The target is the sporulation transcriptional regulator SpoIIID from Clostridium senegalense.

Target sequence: MIYYKDVEERAVKASKYIINNKSTIRETAAIFGVSKSTIHKDVTNRINLINPMLKEQVQKVLDYNKEQCSLRGGMSTKLKYKSLGAS

Starting antibody Fv, with VH and VL each numbered sequentially: VH: QVQLQQSGAEVKKPGESLKISCKGSGYSFANYWIGWVRQMPGKGLEWMGIINPGDSDIRYSPSFQGQVTISADKSISTAYMQWSSLKASDTAMYYCARSMFFPFNILAEDNDENEVIWGQGTMVTVSS VL: DIQMTQSPSTLSASVGDRVTITCRASQSIFDFLAWYQQKPGKAPKLLIYQASPLQSGVPSRFSGSESGTEFTLTISSLQPDDFATYYCQQDLRVPYTFGQGTKLEIK

The predicted pose of the binder on its target:
Amino acid sequence: MIYYKDVEERAVKASKYIINNKSTIRETAAIFGVSKSTIHKDVTNRINLINPMLKEQVQKVLDYNKEQCSLRGGMSTKLKYKSLGAS
Amino acid sequence: QVQLQQSGAEVKKPGESLKISCKGSGYSFANYWIGWVRQMPGKGLEWMGIINPGDSDIRYSPSFQGQVTISADKSISTAYMQWSSLKASDTAMYYCARSMFFPFNILAEDNDENEVIWGQGTMVTVSS
Amino acid sequence: DIQMTQSPSTLSASVGDRVTITCRASQSIFDFLAWYQQKPGKAPKLLIYQASPLQSGVPSRFSGSESGTEFTLTISSLQPDDFATYYCQQDLRVPYTFGQGTKLEIK
Repeated sequence: MIYYKDVEERAVKASKYIINNKSTIRETAAIFGVSKSTIHKDVTNRINLINPMLKEQVQKVLDYNKEQCSLRGGMSTKLKYKSLGAS
Repeated sequence: QVQLQQSGAEVKKPGESLKISCKGSGYSFANYWIGWVRQMPGKGLEWMGIINPGDSDIRYSPSFQGQVTISADKSISTAYMQWSSLKASDTAMYYCARSMFFPFNILAEDNDENEVIWGQGTMVTVSS
Repeated sequence: DIQMTQSPSTLSASVGDRVTITCRASQSIFDFLAWYQQKPGKAPKLLIYQASPLQSGVPSRFSGSESGTEFTLTISSLQPDDFATYYCQQDLRVPYTFGQGTKLEIK
């Protein structure tokens, strides 16, 4: 559980946590003890008002995580296809 | 190589307009914020504002809001600062800087993405 | 706006001295603090970002630290090339304010 005094501090801390750990919104919400929608608003809307460059860094991590998920899904499909073809 | 080339020194009279430029080269200009910093003779650094050339998001210091206009033309990789009516108190060195503003993005693919780059400065002198 | 109070304003020291420059933020800025060096007639040069990591090419005699809202730049053994003015800058929240500067003079 990560301590924060207010909404702006949480937005900054959550954004840094995501950047430093390549964390997803779900993982970050669990660490901060708040909902996924709360973290999403923190690291997209709120952080953009505070520090738009930090928001860009968070967005790059979120995009990277989404791309990695797609690559893993594509890999799983390729493995399934290879298994069927070998038959 | 990455660099910011600023326009040459200006000598102006009060009430005249001025537009100075900051041209980026050697990198993807639209992907980095450009900030502006003033330094009056013998004084410290003052942050003026910053622009994202990709989407024209501009943020001003309250001290400079309404005093200058920051803009960019990404088709020619150039940022601008503009005064509609110069004052003697505008006499200063003006720097542009490309922000790294990655406190460490492990996704950065190029060493120049992690580096703050400064222009050489444009001296503006406003006197009767 | 976040105020950055830098001290001292001027510091005289000899080659080989350990030098410490302090910058204090008026509110929490976490580690969003940079240190710059500026020599006369030149653009500022980034030394330290995020309070402590050294920018590439910066000599290891420079170090940065933080405690709460107080930030320190240390030069462990002053060299002639370190004769300059030093600025801190917070880059958490617009406007990204600078400290007023510390002029480091060699005796």

All structures and binding effects described here come from computation rather than measurement.

## Round 1: Across both chains

The edits are VH N52K and N105Q, and VL F30Y and R93V. VH Asn52 hydrogen-bonds to target Glu56, and VH Asn105 rests against target Gln57. VL Phe30 covers target Glu9, Val12 and Lys13, while VL Arg93 forms a salt bridge with target Glu8 and touches Ile50.

Predicted affinity decreases sharply, and no reliable pose emerges. Valine cannot keep the salt bridge, which may contribute.

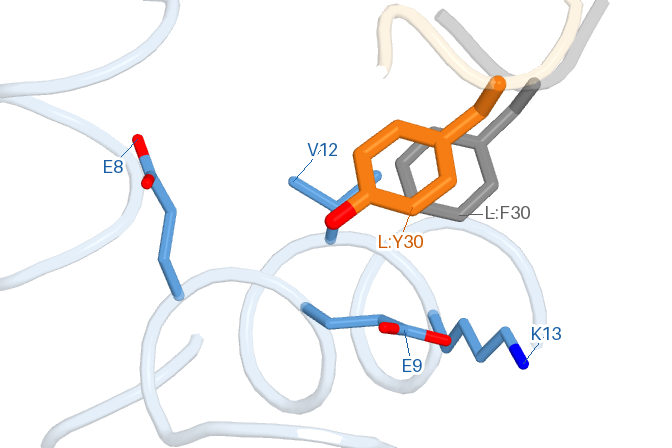
VL F30Y near target Glu8, Glu9, Val12 and Lys13, with the old side chain gray, the new one orange and target residues blue. In every panel, a dashed line is a polar contact in that particular model; the text goes by what most predictions agree on, which may be fewer bonds.

## Round 2: VH Trp33 and others

VH W33R, D57F and N105Y accompany VL R93H. VH Trp33 lies against target Pro52, Met53 and Glu56, hydrogen-bonding to the last, whereas VH Asp57 has no stable contact. VH Asn105 and VL Arg93 meet target Gln57 and Glu8, as before.

The variant ranks far worse, again without a dependable pose. A charged arginine probably replaces the indole poorly on this largely nonpolar patch, although the edits cannot be separated.

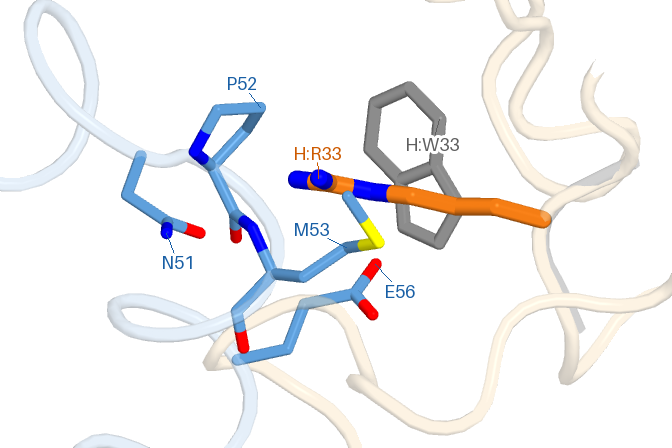
VH W33R, laid onto the earlier pose, near target Asn51, Pro52, Met53 and Glu56.

## Round 3: Within CDR-H3

This round pairs VH F101I with D110Y. The backbone of VH Phe101 hydrogen-bonds to target Gln57, and VH Asp110 makes no lasting contact.

Computed binding stays about level, and the starting design is retained. VH Ile101 only grazes target Gln57 and Lys60, VH Tyr110 finds no partner, and some contact with target Glu56 is lost, apparently at little net cost.

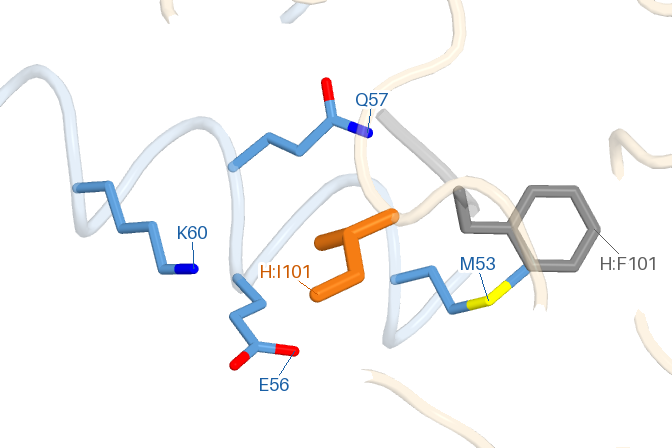
VH F101I near target Met53, Glu56, Gln57 and Lys60.

## Round 4: VL positions 30 and 93

VL F30L and R93T are combined with VH D57N and L107Y. VL Phe30 and Arg93 hold the target helix around Glu8 and Val12, VH Leu107 touches target Lys60, and VH Asp57 has no steady partner.

This design comes out behind in the prediction. VL Leu30 keeps the old contacts and VH Asn57 adds none, but VH Tyr107 disengages, and VL Thr93 trades the salt bridge for a hydrogen bond to the target Ile50 backbone. Either loss could explain the decline.

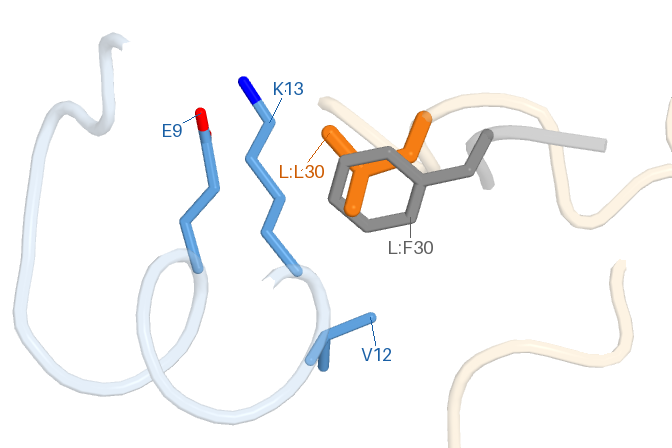
VL F30L near target Glu9, Val12 and Lys13.

## Round 5: Around target Val12

The edits are VH N52D with VL F32Y and L92Y. VH Asn52 bonds to target Glu56, and VL Phe32 contacts target Val12, Lys16 and Leu54. VL Leu92 also touches Val12, and its backbone hydrogen-bonds to target Asn51.

Computed binding goes down steeply, leaving the pose uncertain. The aspartate may repel target Glu56, or the added hydroxyls may fit poorly near Val12.

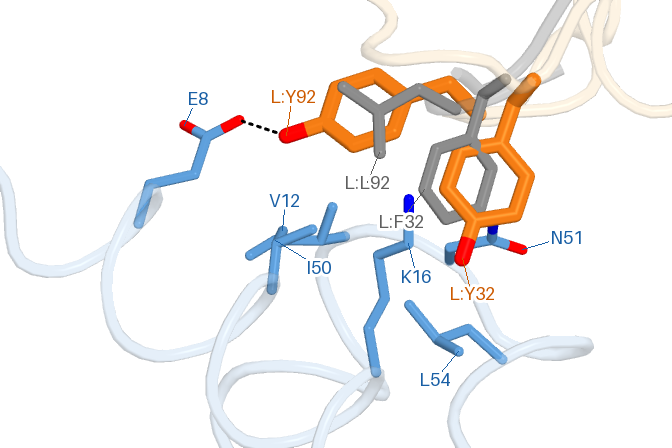
VL L92Y and F32Y near target Glu8, Val12, Lys16, Ile50, Asn51 and Leu54.

## Round 6: CDR-H3 and CDR-L1

VH F101I and D110Y return, joined by VH F102Y and VL F30Y. VH Phe101 and Phe102 both meet target Gln57, VH Asp110 lacks a partner, and VL Phe30 spans target Glu9, Val12 and Lys13.

Predicted affinity increases, making this the best design so far. In a shifted pose, VH Tyr102 reaches target Ile19 and Leu54 and bonds to Gln57 through its backbone. VH Ile101 rests on target Gln57, VL Tyr30 stays over Glu9 and Val12, and VH Tyr110 remains unengaged. Since the returning pair was neutral alone, the gain probably involves VH Tyr102, VL Tyr30 or both.

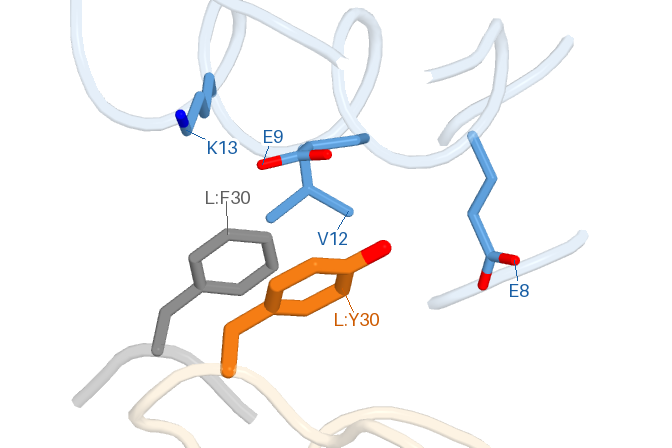
VL F30Y near target Glu8, Glu9, Val12 and Lys13.

## Round 7: Around target Met53

VH W33M and VL Y96L replace aromatic residues that contact target Met53. The tryptophan also touches target Pro52.

The variant ranks worse. Both replacements retain these partners, and the shifted pose even regains hydrogen bonds elsewhere, so the contacts do not explain the result. Broad, rigid rings may simply enclose the methionine better.

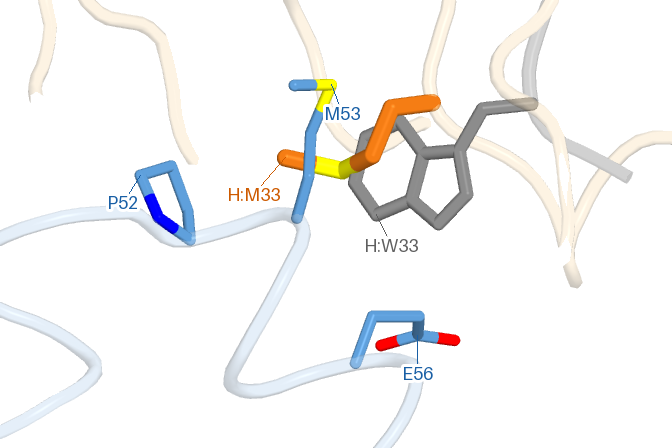
VH W33M near target Pro52, Met53 and Glu56.

## Round 8: VH Tyr102 and VL Tyr30

VH A30L, G54Y and Y102N are made with VL Y30N. VH Ala30 and Gly54 have no stable contacts. VH Tyr102 engages target Ile19, Leu54 and Gln57, and VL Tyr30 covers target Glu9 and Val12.

The design falls far behind in the prediction. The asparagines only brush the target, the enlarged VH residues gain nothing, and VH Phe104 leaves target Lys22 and Val61 as the pose moves. Small polar side chains probably cannot cover the nonpolar surface that the rings did.

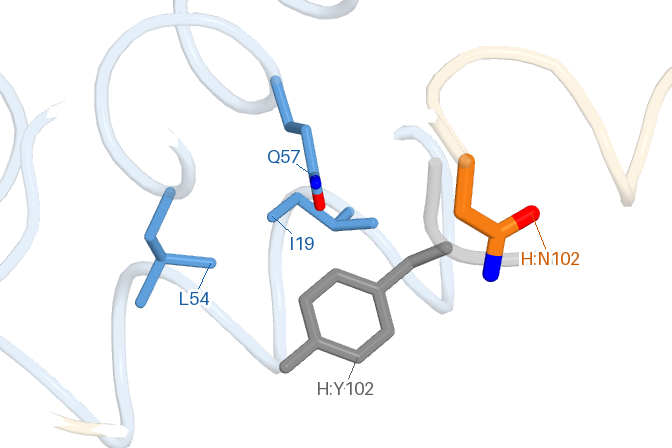
VH Y102N near target Ile19, Leu54 and Gln57.

## Round 9: VH Asn111 and VL Leu92

The edits are VH N111P and VL L92F. VH Asn111 has no steady partner, while VL Leu92 now touches target Ile50 and keeps its backbone bond to Asn51.

Computed binding goes up, and both edits are carried forward. The pose adjusts, and VL Phe92 spans target Val12 and Ile50 with the backbone bond intact. The larger ring plausibly fills this hydrophobic site better, though VH Pro111 could help without contact by stiffening CDR-H3.

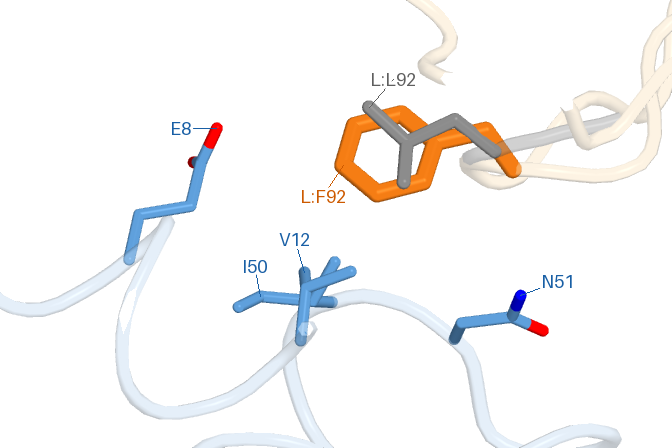
VL L92F near target Glu8, Val12, Ile50 and Asn51.

## Round 10: The VH loops

VH Y32Q, N52L and F104Y alter each VH CDR. VH Tyr32 has no lasting contact, VH Asn52 now only skims target Glu56, and VH Phe104 lies against target Ile19.

The combination ranks better and becomes the best design so far. VH Tyr104 hydrogen-bonds to target Asn20, while VH Gln32 and Leu52 make only marginal contact. With the pose shifted, VH Ile101 settles against target Met53 and Leu54 and makes a backbone bond to Gln57. The new hydroxyl bond and this closer fit are both plausible causes.

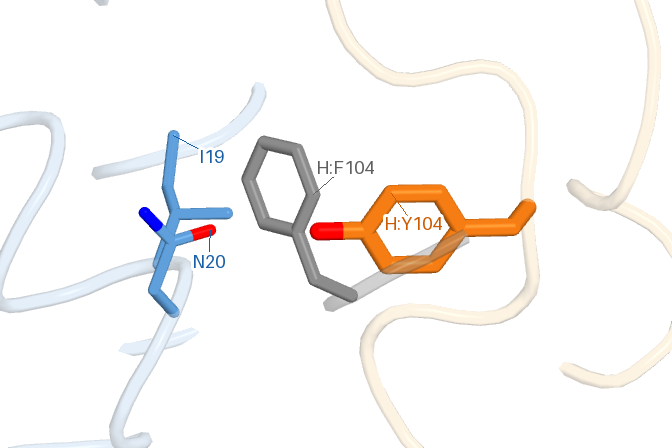
VH F104Y near target Ile19 and Asn20, with the old binder laid onto the new pose.

## Round 11: VH positions 99 to 101

The edits are VH S99E, M100G and I101Q. VH Ser99 touches target Met53, VH Met100 grazes Met53 and Gln57, and VH Ile101 sits against target Met53, Leu54 and Gln57.

Predicted affinity decreases markedly. VH Glu99 stays beside target Met53, VH Gly100 makes no stable contact, and VH Gln101 bonds to target Lys60 instead. VH Tyr102 also loses target Ile19 and Leu54. Added charge and polarity probably suit this hydrophobic patch poorly.

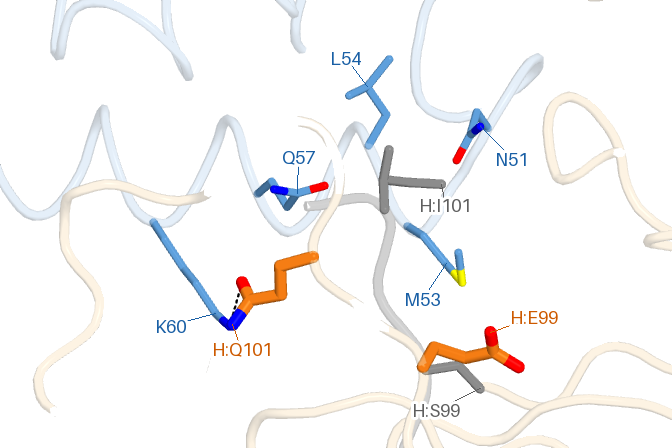
VH I101Q and S99E near target Asn51, Met53, Leu54, Gln57 and Lys60.

## Round 12: CDR-H3 and CDR-L3

VH Y104F and E109D accompany VL F92V. VH Tyr104 bonds to target Asn20, VH Glu109 touches and bonds to target Tyr64, and VL Phe92 spans target Val12 and Ile50.

The variant ranks far worse and has no trustworthy pose. Earlier designs tolerated VH Phe104, so the shorter reach of the aspartate or valine seems the likelier cause.

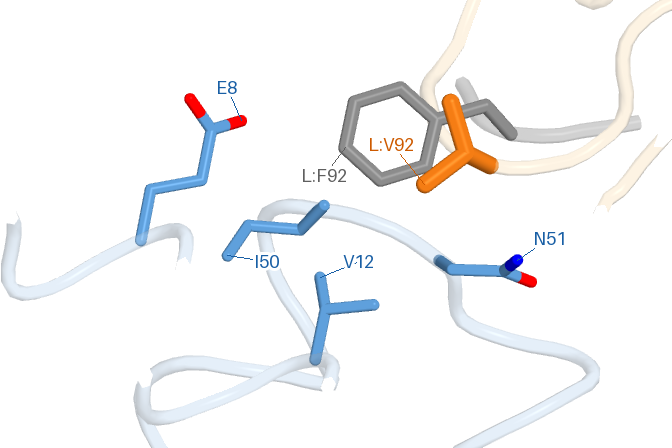
VL F92V near target Glu8, Val12, Ile50 and Asn51.

## Round 13: VH Ser99 and Ile101 with VL edits

VH S99E and I101Q recur, now with VL I29V and Y96F. The original VH residues both contact target Met53. VL Ile29 has no steady partner, and VL Tyr96 touches target Met53 and Asn51, hydrogen-bonding to the latter.

Computed binding goes down substantially. VH Glu99 remains at target Met53, VH Gln101 touches only Gln57, and VL Phe96 keeps its packing but loses the hydrogen bond. The shared VH pair is implicated again, although its members are never tested apart.

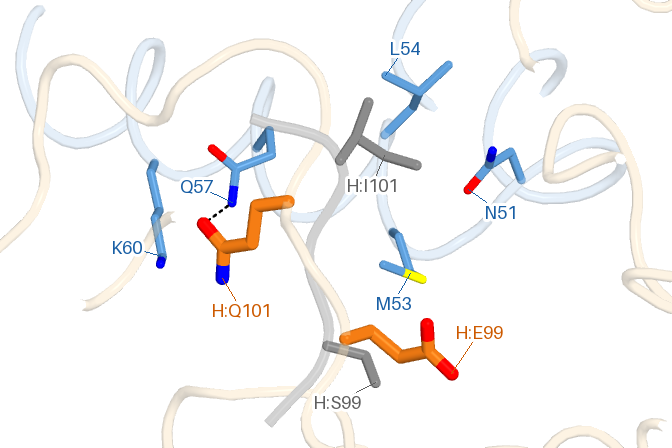
VH I101Q and S99E near target Asn51, Met53, Leu54, Gln57 and Lys60.

## Round 14: Charged residues

VH E109K changes the partner of target Tyr64, and VL R93Y changes the residue salt-bridged to target Glu8.

The design comes out far behind in the prediction. VH Lys109 disengages, while VL Tyr93 touches target Ile50 and makes an uncharged hydrogen bond to Glu8. The pose shifts, and CDR-H3 backbone bonds to target Gln57 are lost. Every variant lacking VL Arg93 fares poorly, suggesting that its charge matters, though each carries other edits.

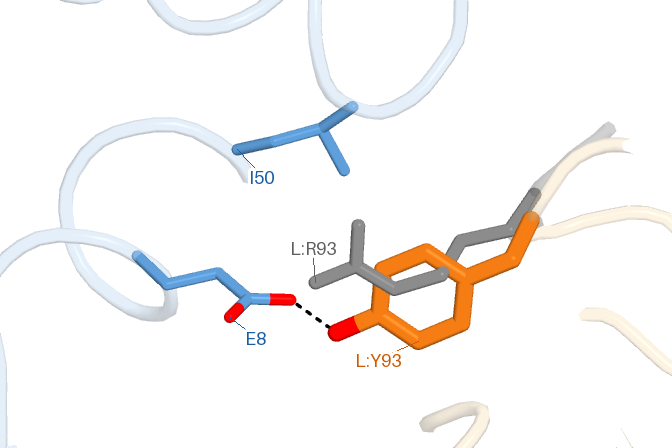
VL R93Y near target Glu8 and Ile50.

## Round 15: VH Tyr102 and Leu107

The edits are VH Y102V and L107F. VH Tyr102 contacts target Ile19 and Leu54 and bonds to Gln57, while VH Leu107 lies against target Lys22 and Tyr64.

Predicted affinity decreases greatly. In an altered pose, VH Phe107 meets target Lys60, Val61 and Tyr64, but VH Val102 touches only Gln57. Like asparagine, valine is probably too short to span target Ile19 and Leu54.

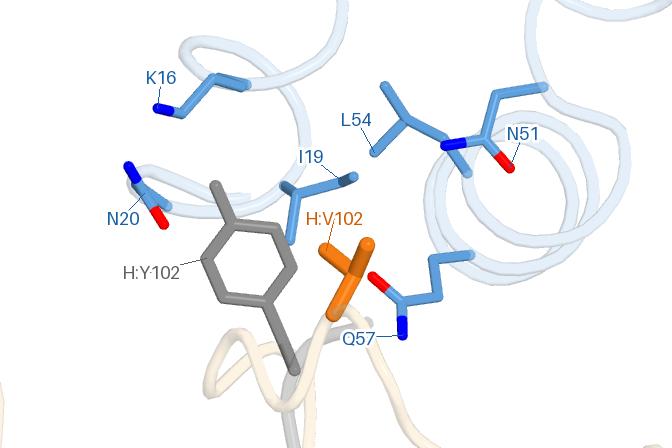
VH Y102V near target Lys16, Ile19, Asn20, Asn51, Leu54 and Gln57.

## What the predictions favor

The best design overall comes from round 10. It carries VH Y32Q, N52L, F101I, F102Y, F104Y, D110Y and N111P with VL F30Y and L92F. It ranks far better than the start, and its interface is predicted with confidence.

Final sequence: VH: QVQLQQSGAEVKKPGESLKISCKGSGYSFANQWIGWVRQMPGKGLEWMGIILPGDSDIRYSPSFQGQVTISADKSISTAYMQWSSLKASDTAMYYCARSMIYPYNILAEYPDENEVIWGQGTMVTVSS VL: DIQMTQSPSTLSASVGDRVTITCRASQSIYDFLAWYQQKPGKAPKLLIYQASPLQSGVPSRFSGSESGTEFTLTISSLQPDDFATYYCQQDFRVPYTFGQGTKLEIK

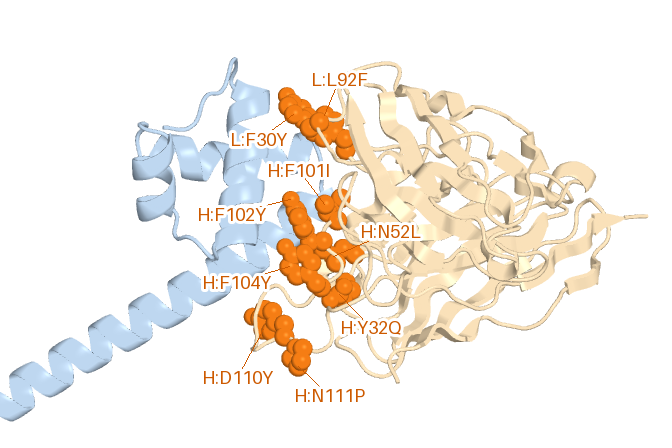
The final complex, with the target pale blue, the binder pale orange and side chains that differ from the start as orange spheres.

The predictions favor broad coverage of the target's nonpolar helical surfaces. Target Pro52 and Met53 suit the rings of VH Trp33 and VL Tyr96, with hydrophobic VH Ile101 bridging Met53 and Leu54. Target Ile19 and Leu54 suit a large aromatic at VH 102, and target Val12 is enclosed by VL Tyr30, Phe32 and Phe92.

Around this core, the favored design pairs VL Arg93 with target Glu8, VL Asp31 with target Lys16, VH Tyr104 with target Asn20 and VH Glu109 with target Tyr64. The CDR-H3 and CDR-L3 backbones bond to target Gln57 and Asn51, respectively.

With the caution that edits were only tested in groups, the predictions argue against shrinking the core aromatics, introducing charge beside target Met53, or removing the positive charge opposite target Glu8.